# Reshaping a nanobody against a clostridial DUF1659 protein

Let's begin with the surface our nanobody covers: a stretch of helix, with neighboring loops and strands, on a DUF1659 domain-containing protein from Clostridium. The structures and outcomes we discuss are all computed, and none comes from an assay.

Here is the target: MIIDNLKSLSLTIEIENGVNSKGEKIFKKRTFSGIRLDAPYENIYNVADAISEILETETGEFLLNKTISIEKTLDEE

And here is the starting nanobody: QVQLQESGGGLVQAGGSLRLSCAASGSISDLDAMGWYRQAPGKQREFVAISYGGIELYAGSVKGRFTISRDNAKNTVYLQMNSLEPEDTAVYYCNVASRKERYWGQGTQVTVSA

Here is the predicted structure of the unmutated complex.
Amino acid sequence: MIIDNLKSLSLTIEIENGVNSKGEKIFKKRTFSGIRLDAPYENIYNVADAISEILETETGEFLLNKTISIEKTLDEE
Amino acid sequence: QVQLQESGGGLVQAGGSLRLSCAASGSISDLDAMGWYRQAPGKQREFVAISYGGIELYAGSVKGRFTISRDNAKNTVYLQMNSLEPEDTAVYYCNVASRKERYWGQGTQVTVSA
């Protein structure tokens, strides 16, 4: 049997950083690592939203970065 | 209606420590975001730390040196600042954000001398 384990969570907020030569908005990313692994997604979203409102610059997506290990159990093989 | 009062700022030498406090005069709950922001002269206000729902996040420039904590029974949020550097010099603002309202304190000056 293959199982997975969540190893880390981080939050990335996209922040407006000008336009490219085609007039399309460019975003820079700020990443906040070290989110506890059992944090509910609603709480993570609300933290991102609170940070975004304070920045006074338009934000794009809120991205949740997960690192998950996978391993094979010996009991099933 | 919430009023915020910061304290604990001052002058400190590089490498030193300060602990900022922010007391709220009204009721706040675990569902309110509480945080610290700072603004140096001639610069934009920047995020320092936030605590919400058991989640604590920090700006990269202060991670490992600053620790946010809160005591909801006292309606107070704290910022422990260790290993201070001259670049940390700024007015530090407490912020409380509920679903519909944002509250700011008046700010407390932190000055770090070389």
């Amino acid at each position: 049997m293959i199982i997975d384990n969540l190893k880390s969570l981080s939050l990335t907020i996209e922040i407006e950083n000008g336009v490219n030569s085609k007039g399309e908005k460019i975003f820079k990313k700020r990443t906040f690592s070290g989110i506890r692994l059992d944090a509910p997604y609603e709480n993570i979203y609300n933290v991102a939203d609170a940070i975004s409102e304070i920045l006074e610059t338009e934000t794009g997506e809120f991205l949740l970065n997960k690192t998950i290990s996978i391993e094979k159990t010996l009991d099933e093989e | 209606q919430v009023q915020l009062q910061e304290s604990g700022g001052g002058l400190v030498q590089a490498g030193g420590s300060l602990r900022l406090s922010c007391a709220a005069s009204g009721s706040i709950s675990d569902l309110d975001a509480m945080g610290w922001y700072r603004q140096a002269p001639g610069k934009q206000r920047e995020f320092v730390a936030i605590s919400y729902g058991g989640i604590e996040l920090y700006a990269g420039s202060v991670k490992g040196r600053f620790t946010i904590s809160r005591d909801n029974a006292k309606n107070t949020v704290y910022l422990q600042m260790n290993s201070l550097e001259p670049e940390d010099t700024a007015v530090y603002y407490c912020n409380v954000a509920s679903r519909k309202e944002r509250y700011w304190g008046q700010g407390t000056q932190v000055t770090v001398s070389a």

Numbering runs sequentially along each chain, without any antibody scheme. Swaps are always in the binder, and each variant is built on and compared with the best design so far, which we call the reference.

## I50V, Y52L and L57Q

We start in CDR2, shrinking I50 and Y52 and making L57 polar. The starting design has no reliable placement on the target, so we cannot say what these residues touch. There is reason to expect that the swaps weaken binding. The variant's placement is also uncertain, leaving no contacts to explain why.

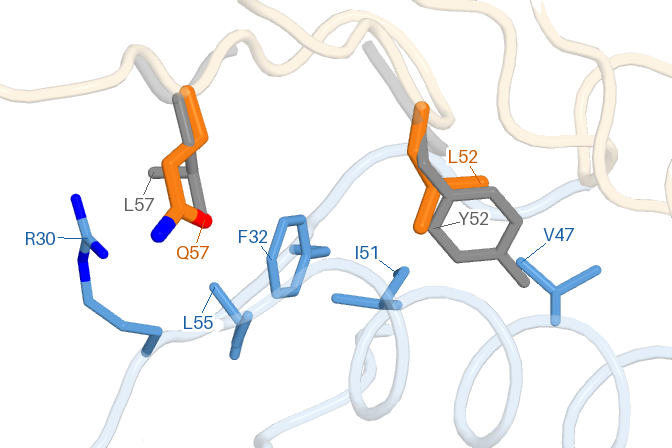
L57Q and Y52L with target F32, V47 and I51, the old binder overlaid on the new pose, with old side chains gray, new ones orange and target residues blue. In every panel, a dashed line is a polar contact in that particular model; the discussion ignores those that don't recur across predictions.

## Y52H and Y58M

Now two CDR2 tyrosines, their partners unknown, become histidine and methionine. The predicted binding outcome, against the reference, is a loss. With the pose still unsettled, we cannot blame either swap.

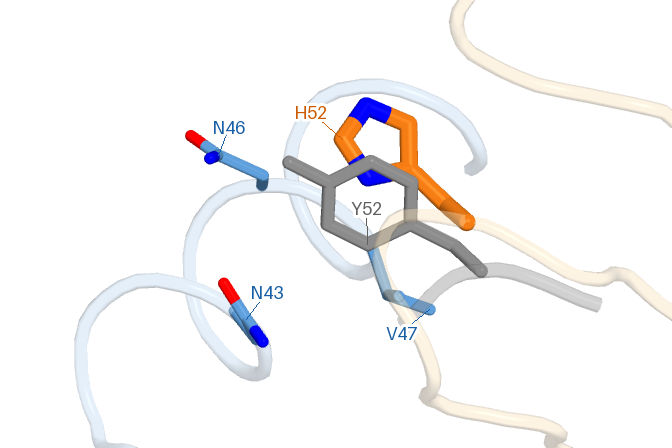
Y52H with target N43, N46 and V47.

## I55V

This swap trims one carbon from CDR2's I55. Predicted binding drops. The change stands alone, so the longer side chain seems preferred, though no dependable contacts tell us why.

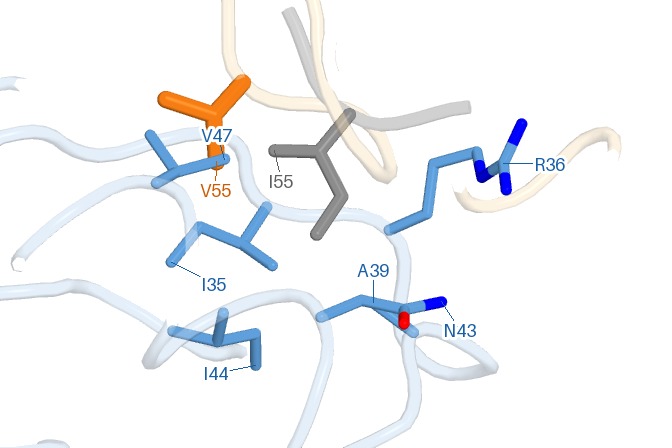
I55V with target A39, N43, I44 and V47.

## Y52I, Y58K and R102K

Here CDR2 exchanges two rings for isoleucine and lysine, while CDR3 keeps a positive charge at 102. We examine modelled binding, and the result is a loss relative to the reference. Again, no clear pose emerges.

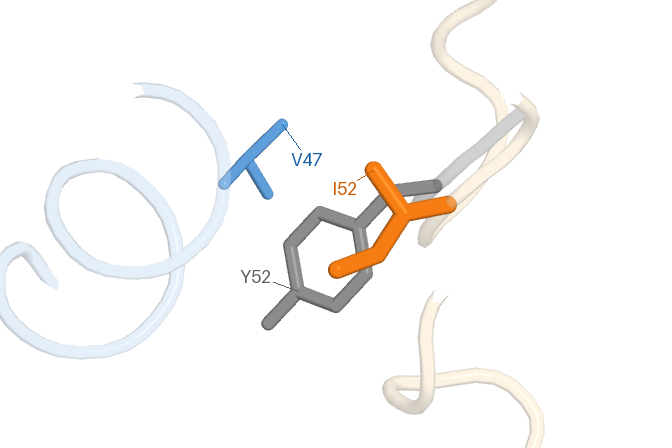
Y52I with target V47, the old binder overlaid on the new pose.

## I50F and Y58W

Both swaps enlarge CDR2 side chains. We can expect weaker binding from this pair. The added aromatic bulk leaves the binder's position unresolved.

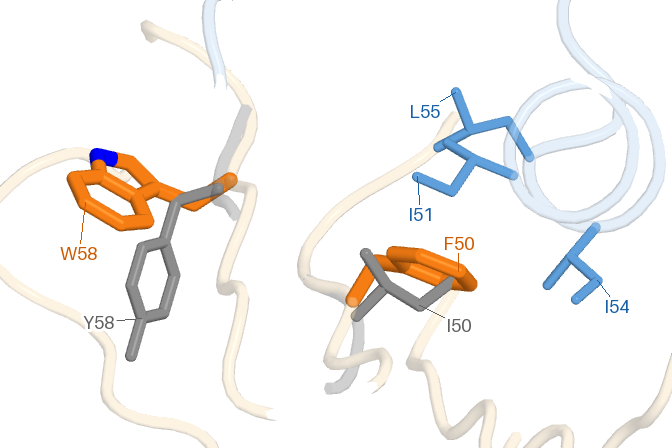
I50F and Y58W with target I51, I54 and L55, the old binder overlaid on the new pose.

## L57F and N95S

Next, CDR2 gets a ring at 57 and CDR3 a smaller polar residue at 95. The computed outcome for binding is a loss, with no trustworthy interface to interpret.

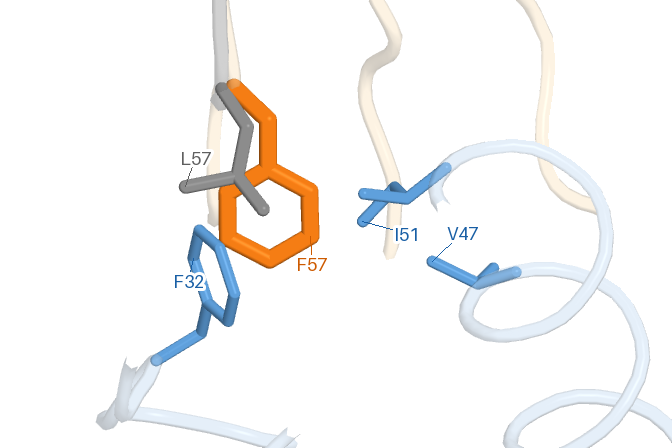
L57F with target F32, V47 and I51, the old binder overlaid on the new pose.

## I50M and R102S

Position 50 becomes more flexible, and position 102 gives up its charge. Given these swaps, predicted binding falls. The pose stays uncertain, and so does the cause.

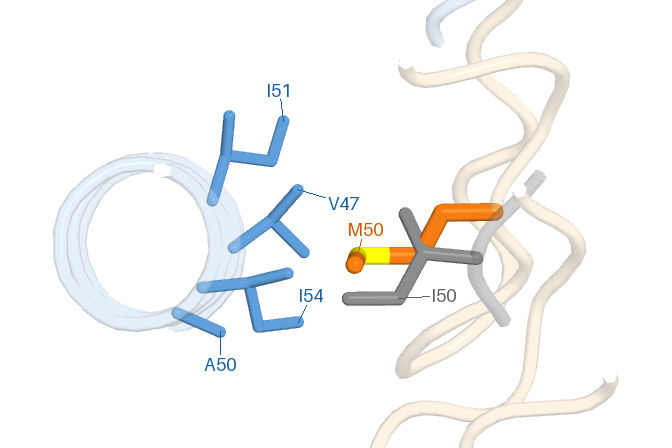
I50M with target V47, A50, I51 and I54.

## I50T, Y52I and I55P

This variant puts threonine, isoleucine and proline into CDR2. Its modelled binding comes out below the reference. Proline restricts the backbone, but without a credible pose we cannot single it out.

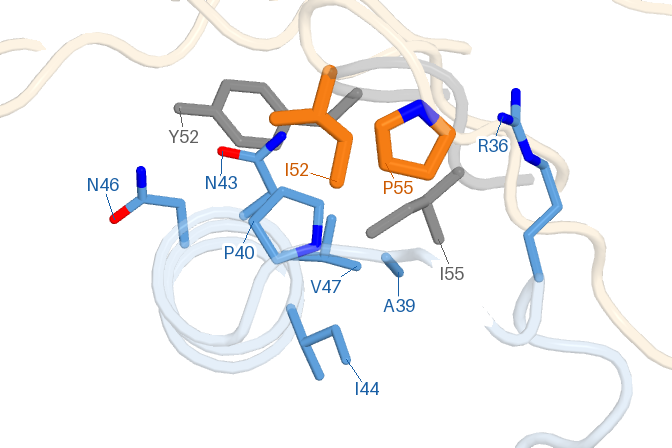
I55P and Y52I with target R36, A39, N43, I44 and V47.

## I50Y

Now I50 alone becomes tyrosine, a ring tipped with a hydroxyl. There is reason to expect weaker binding. In this background, tyrosine does not settle the binder into place.

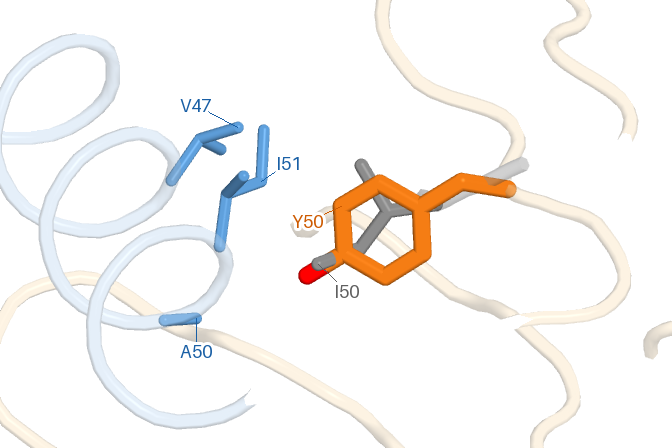
I50Y with target V47, A50 and I51.

## A33L and A97R

Two alanines with no known partners grow, to leucine in CDR1 and arginine in CDR3. The predicted binding outcome is a gain, and this variant becomes the reference.

We now have a pose we can read. Binder L33 rests against target V47 and A50. Binder R97 lies along target D49 and A50 and forms salt bridges with D49 and E53. Leucine suits the helix's nonpolar patch and arginine its acidic edge, so together they plausibly anchor the binder, though we cannot divide the credit.

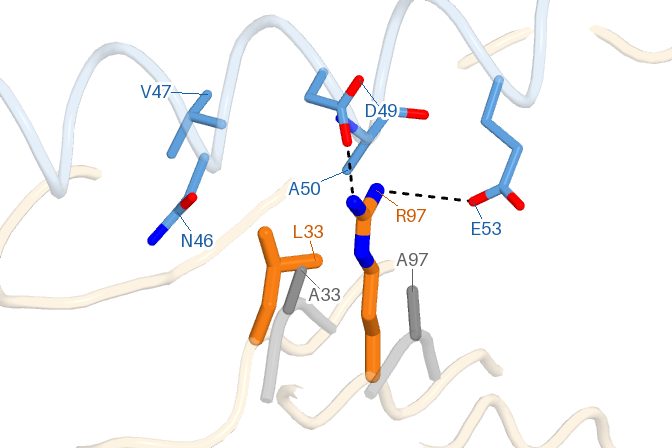
A97R and A33L with target V47, D49, A50 and E53.

## D32K, I50Y and I55V

We reverse the charge at CDR1's D32, which has no lasting target contact, and revisit two swaps. Binder I50 touches target V47, while I55 nestles among target A39, N43, I44 and V47. Predicted binding drops sharply.

The reliable pose disappears. Shortening I55 may loosen its fit, consistent with I55V alone, but either companion could contribute.

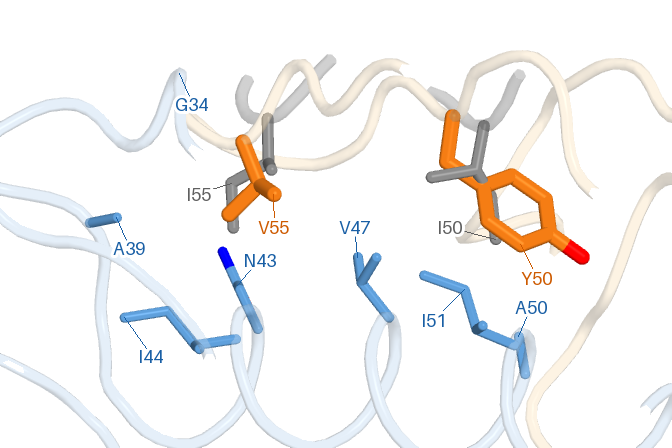
I55V and I50Y with target A39, N43, I44, V47, A50 and I51.

## G53K

CDR2's G53 uses its backbone to hydrogen-bond with target R36 and N43, and we replace it with lysine. In modelled binding, the result is a gain over the reference, so G53K carries forward.

K53 now leans on target N43. The glycine's hydrogen bonds vanish, as does the one from binder G54 to target R36. Lysine's long stem may offer useful packing, but these contacts do not fully explain the improvement.

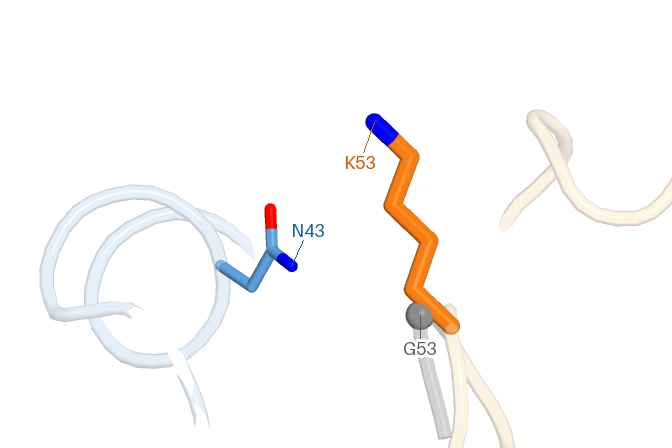
G53K with target N43.

## I55T and L57I

Binder I55 still sits among target A39, N43, I44 and V47, and L57 touches target F32 and V47. One becomes polar, and the other branches closer to the backbone. We can expect much weaker binding.

T55 touches and hydrogen-bonds to target N43 but loses A39, I44 and V47. I57 keeps its partners and adds target I35. Elsewhere, backbone hydrogen bonds form to target S33, R36 and N43, while binder R45 loses its salt bridge to target E56, and K53 and K63 lose their earlier contacts. The likeliest lesson is that new hydrogen bonds do not repay lost nonpolar packing at 55, although that swap is not isolated.

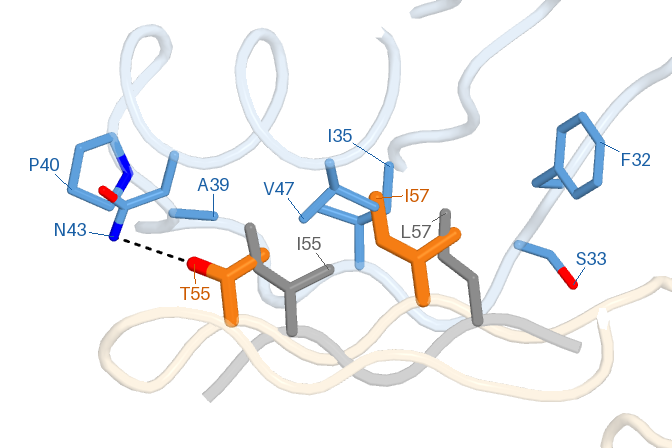
L57I and I55T with target F32, I35, A39, N43 and V47.

## I28L

CDR1's I28, which has no consistent partner on the target, becomes its isomer. The computed binding outcome is a wash, and the reference stays. Leucine finds no steady partner either, which probably explains the indifference.

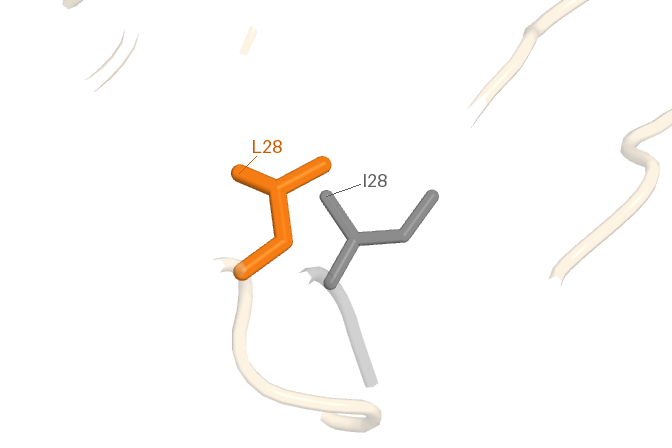
I28L, with no target residue close enough to draw.

## I50Y, Y52L and R102H

Consider the three residues being replaced. Binder I50 touches target V47. Y52 lies against target N43, N46 and V47, hydrogen-bonding to N46, and R102 touches target E53 and forms a salt bridge with it. Given these swaps, predicted binding rises, and we have a new reference.

Y50 spreads across target V47, A50 and I51. L52 keeps N43 and V47 but releases N46. H102 hydrogen-bonds to target E53 and packs against A50, E53 and I54. Binder Q44 gains a hydrogen bond to target E56, and the K53 and G54 backbones bond to target N43 and R36. Meanwhile, the binder gives up R45's salt bridge and the packing of L33 on target A50 and K53 on target N43.

Broader coverage of the nonpolar helix face may explain the gain. But I50Y and Y52L both appear in earlier losing variants, so any benefit from them seems to depend on the surrounding residues.

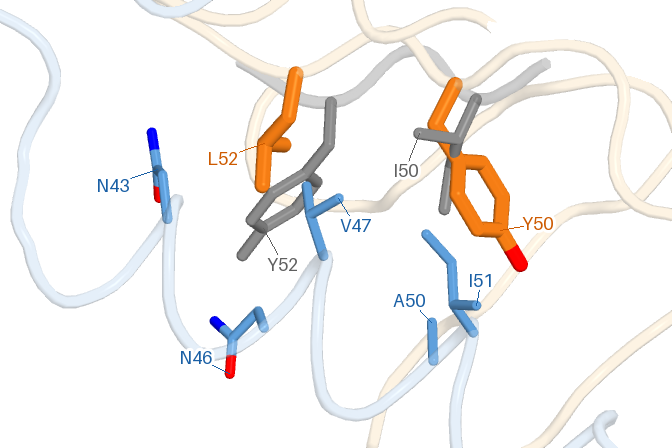
Y52L and I50Y with target N43, N46, V47, A50 and I51.

## R99N

CDR3's R99 has no persistent target contact, and asparagine removes its charge. We examine modelled binding and find rough parity with the reference, which we keep. N99 also lacks a steady partner, suggesting this position contributes little.

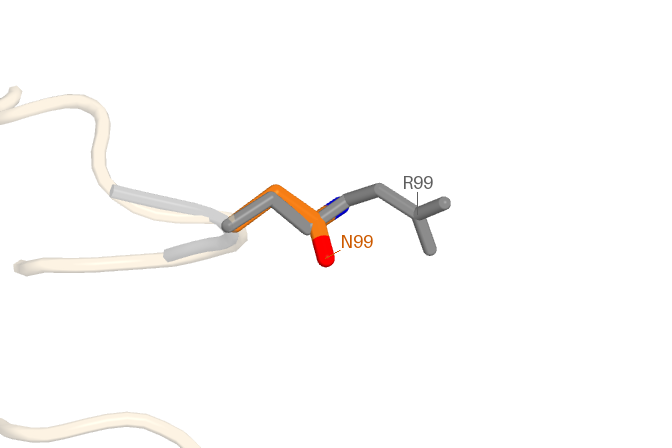
R99N, with no target residue close enough to draw.

## The resulting design

Our best design carries A33L, I50Y, Y52L, G53K, A97R and R102H. It is predicted to bind far better than the start, with moderate confidence in its interface.

Its sequence is: QVQLQESGGGLVQAGGSLRLSCAASGSISDLDLMGWYRQAPGKQREFVAYSLKGIELYAGSVKGRFTISRDNAKNTVYLQMNSLEPEDTAVYYCNVRSRKEHYWGQGTQVTVSA

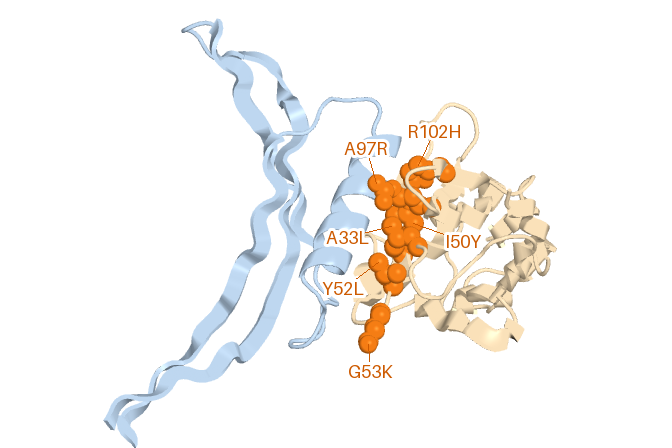
The whole final complex, target pale blue and binder pale orange, with side chains that differ from the start as orange spheres.

## What this target wants

The predictions favor nonpolar coverage of the target helix: binder L33, Y50, L52 and I55 around V47, with framework Y37 and W104 against target I54. Binder F47 and L57 extend that cover to target F32. At the acidic edge, they favor a long positive side chain at binder 97, reaching target D49 and E53, and a ring at 102 that can both pack and hydrogen-bond.

Polar contacts complete the modelled interface. The backbones of binder K53, G54 and E56 meet target N43, R36 and G34, respectively, while framework Q44 and K63 bond to target E56 and S33.

The predictions argue against shortening I55 or making it polar. They also suggest keeping L57, though it is never changed alone, and show little to gain from the swaps at 28 and 99. Finally, they favor judging tyrosine at 50 together with its neighbors, since the same swap appears in both losses and a gain.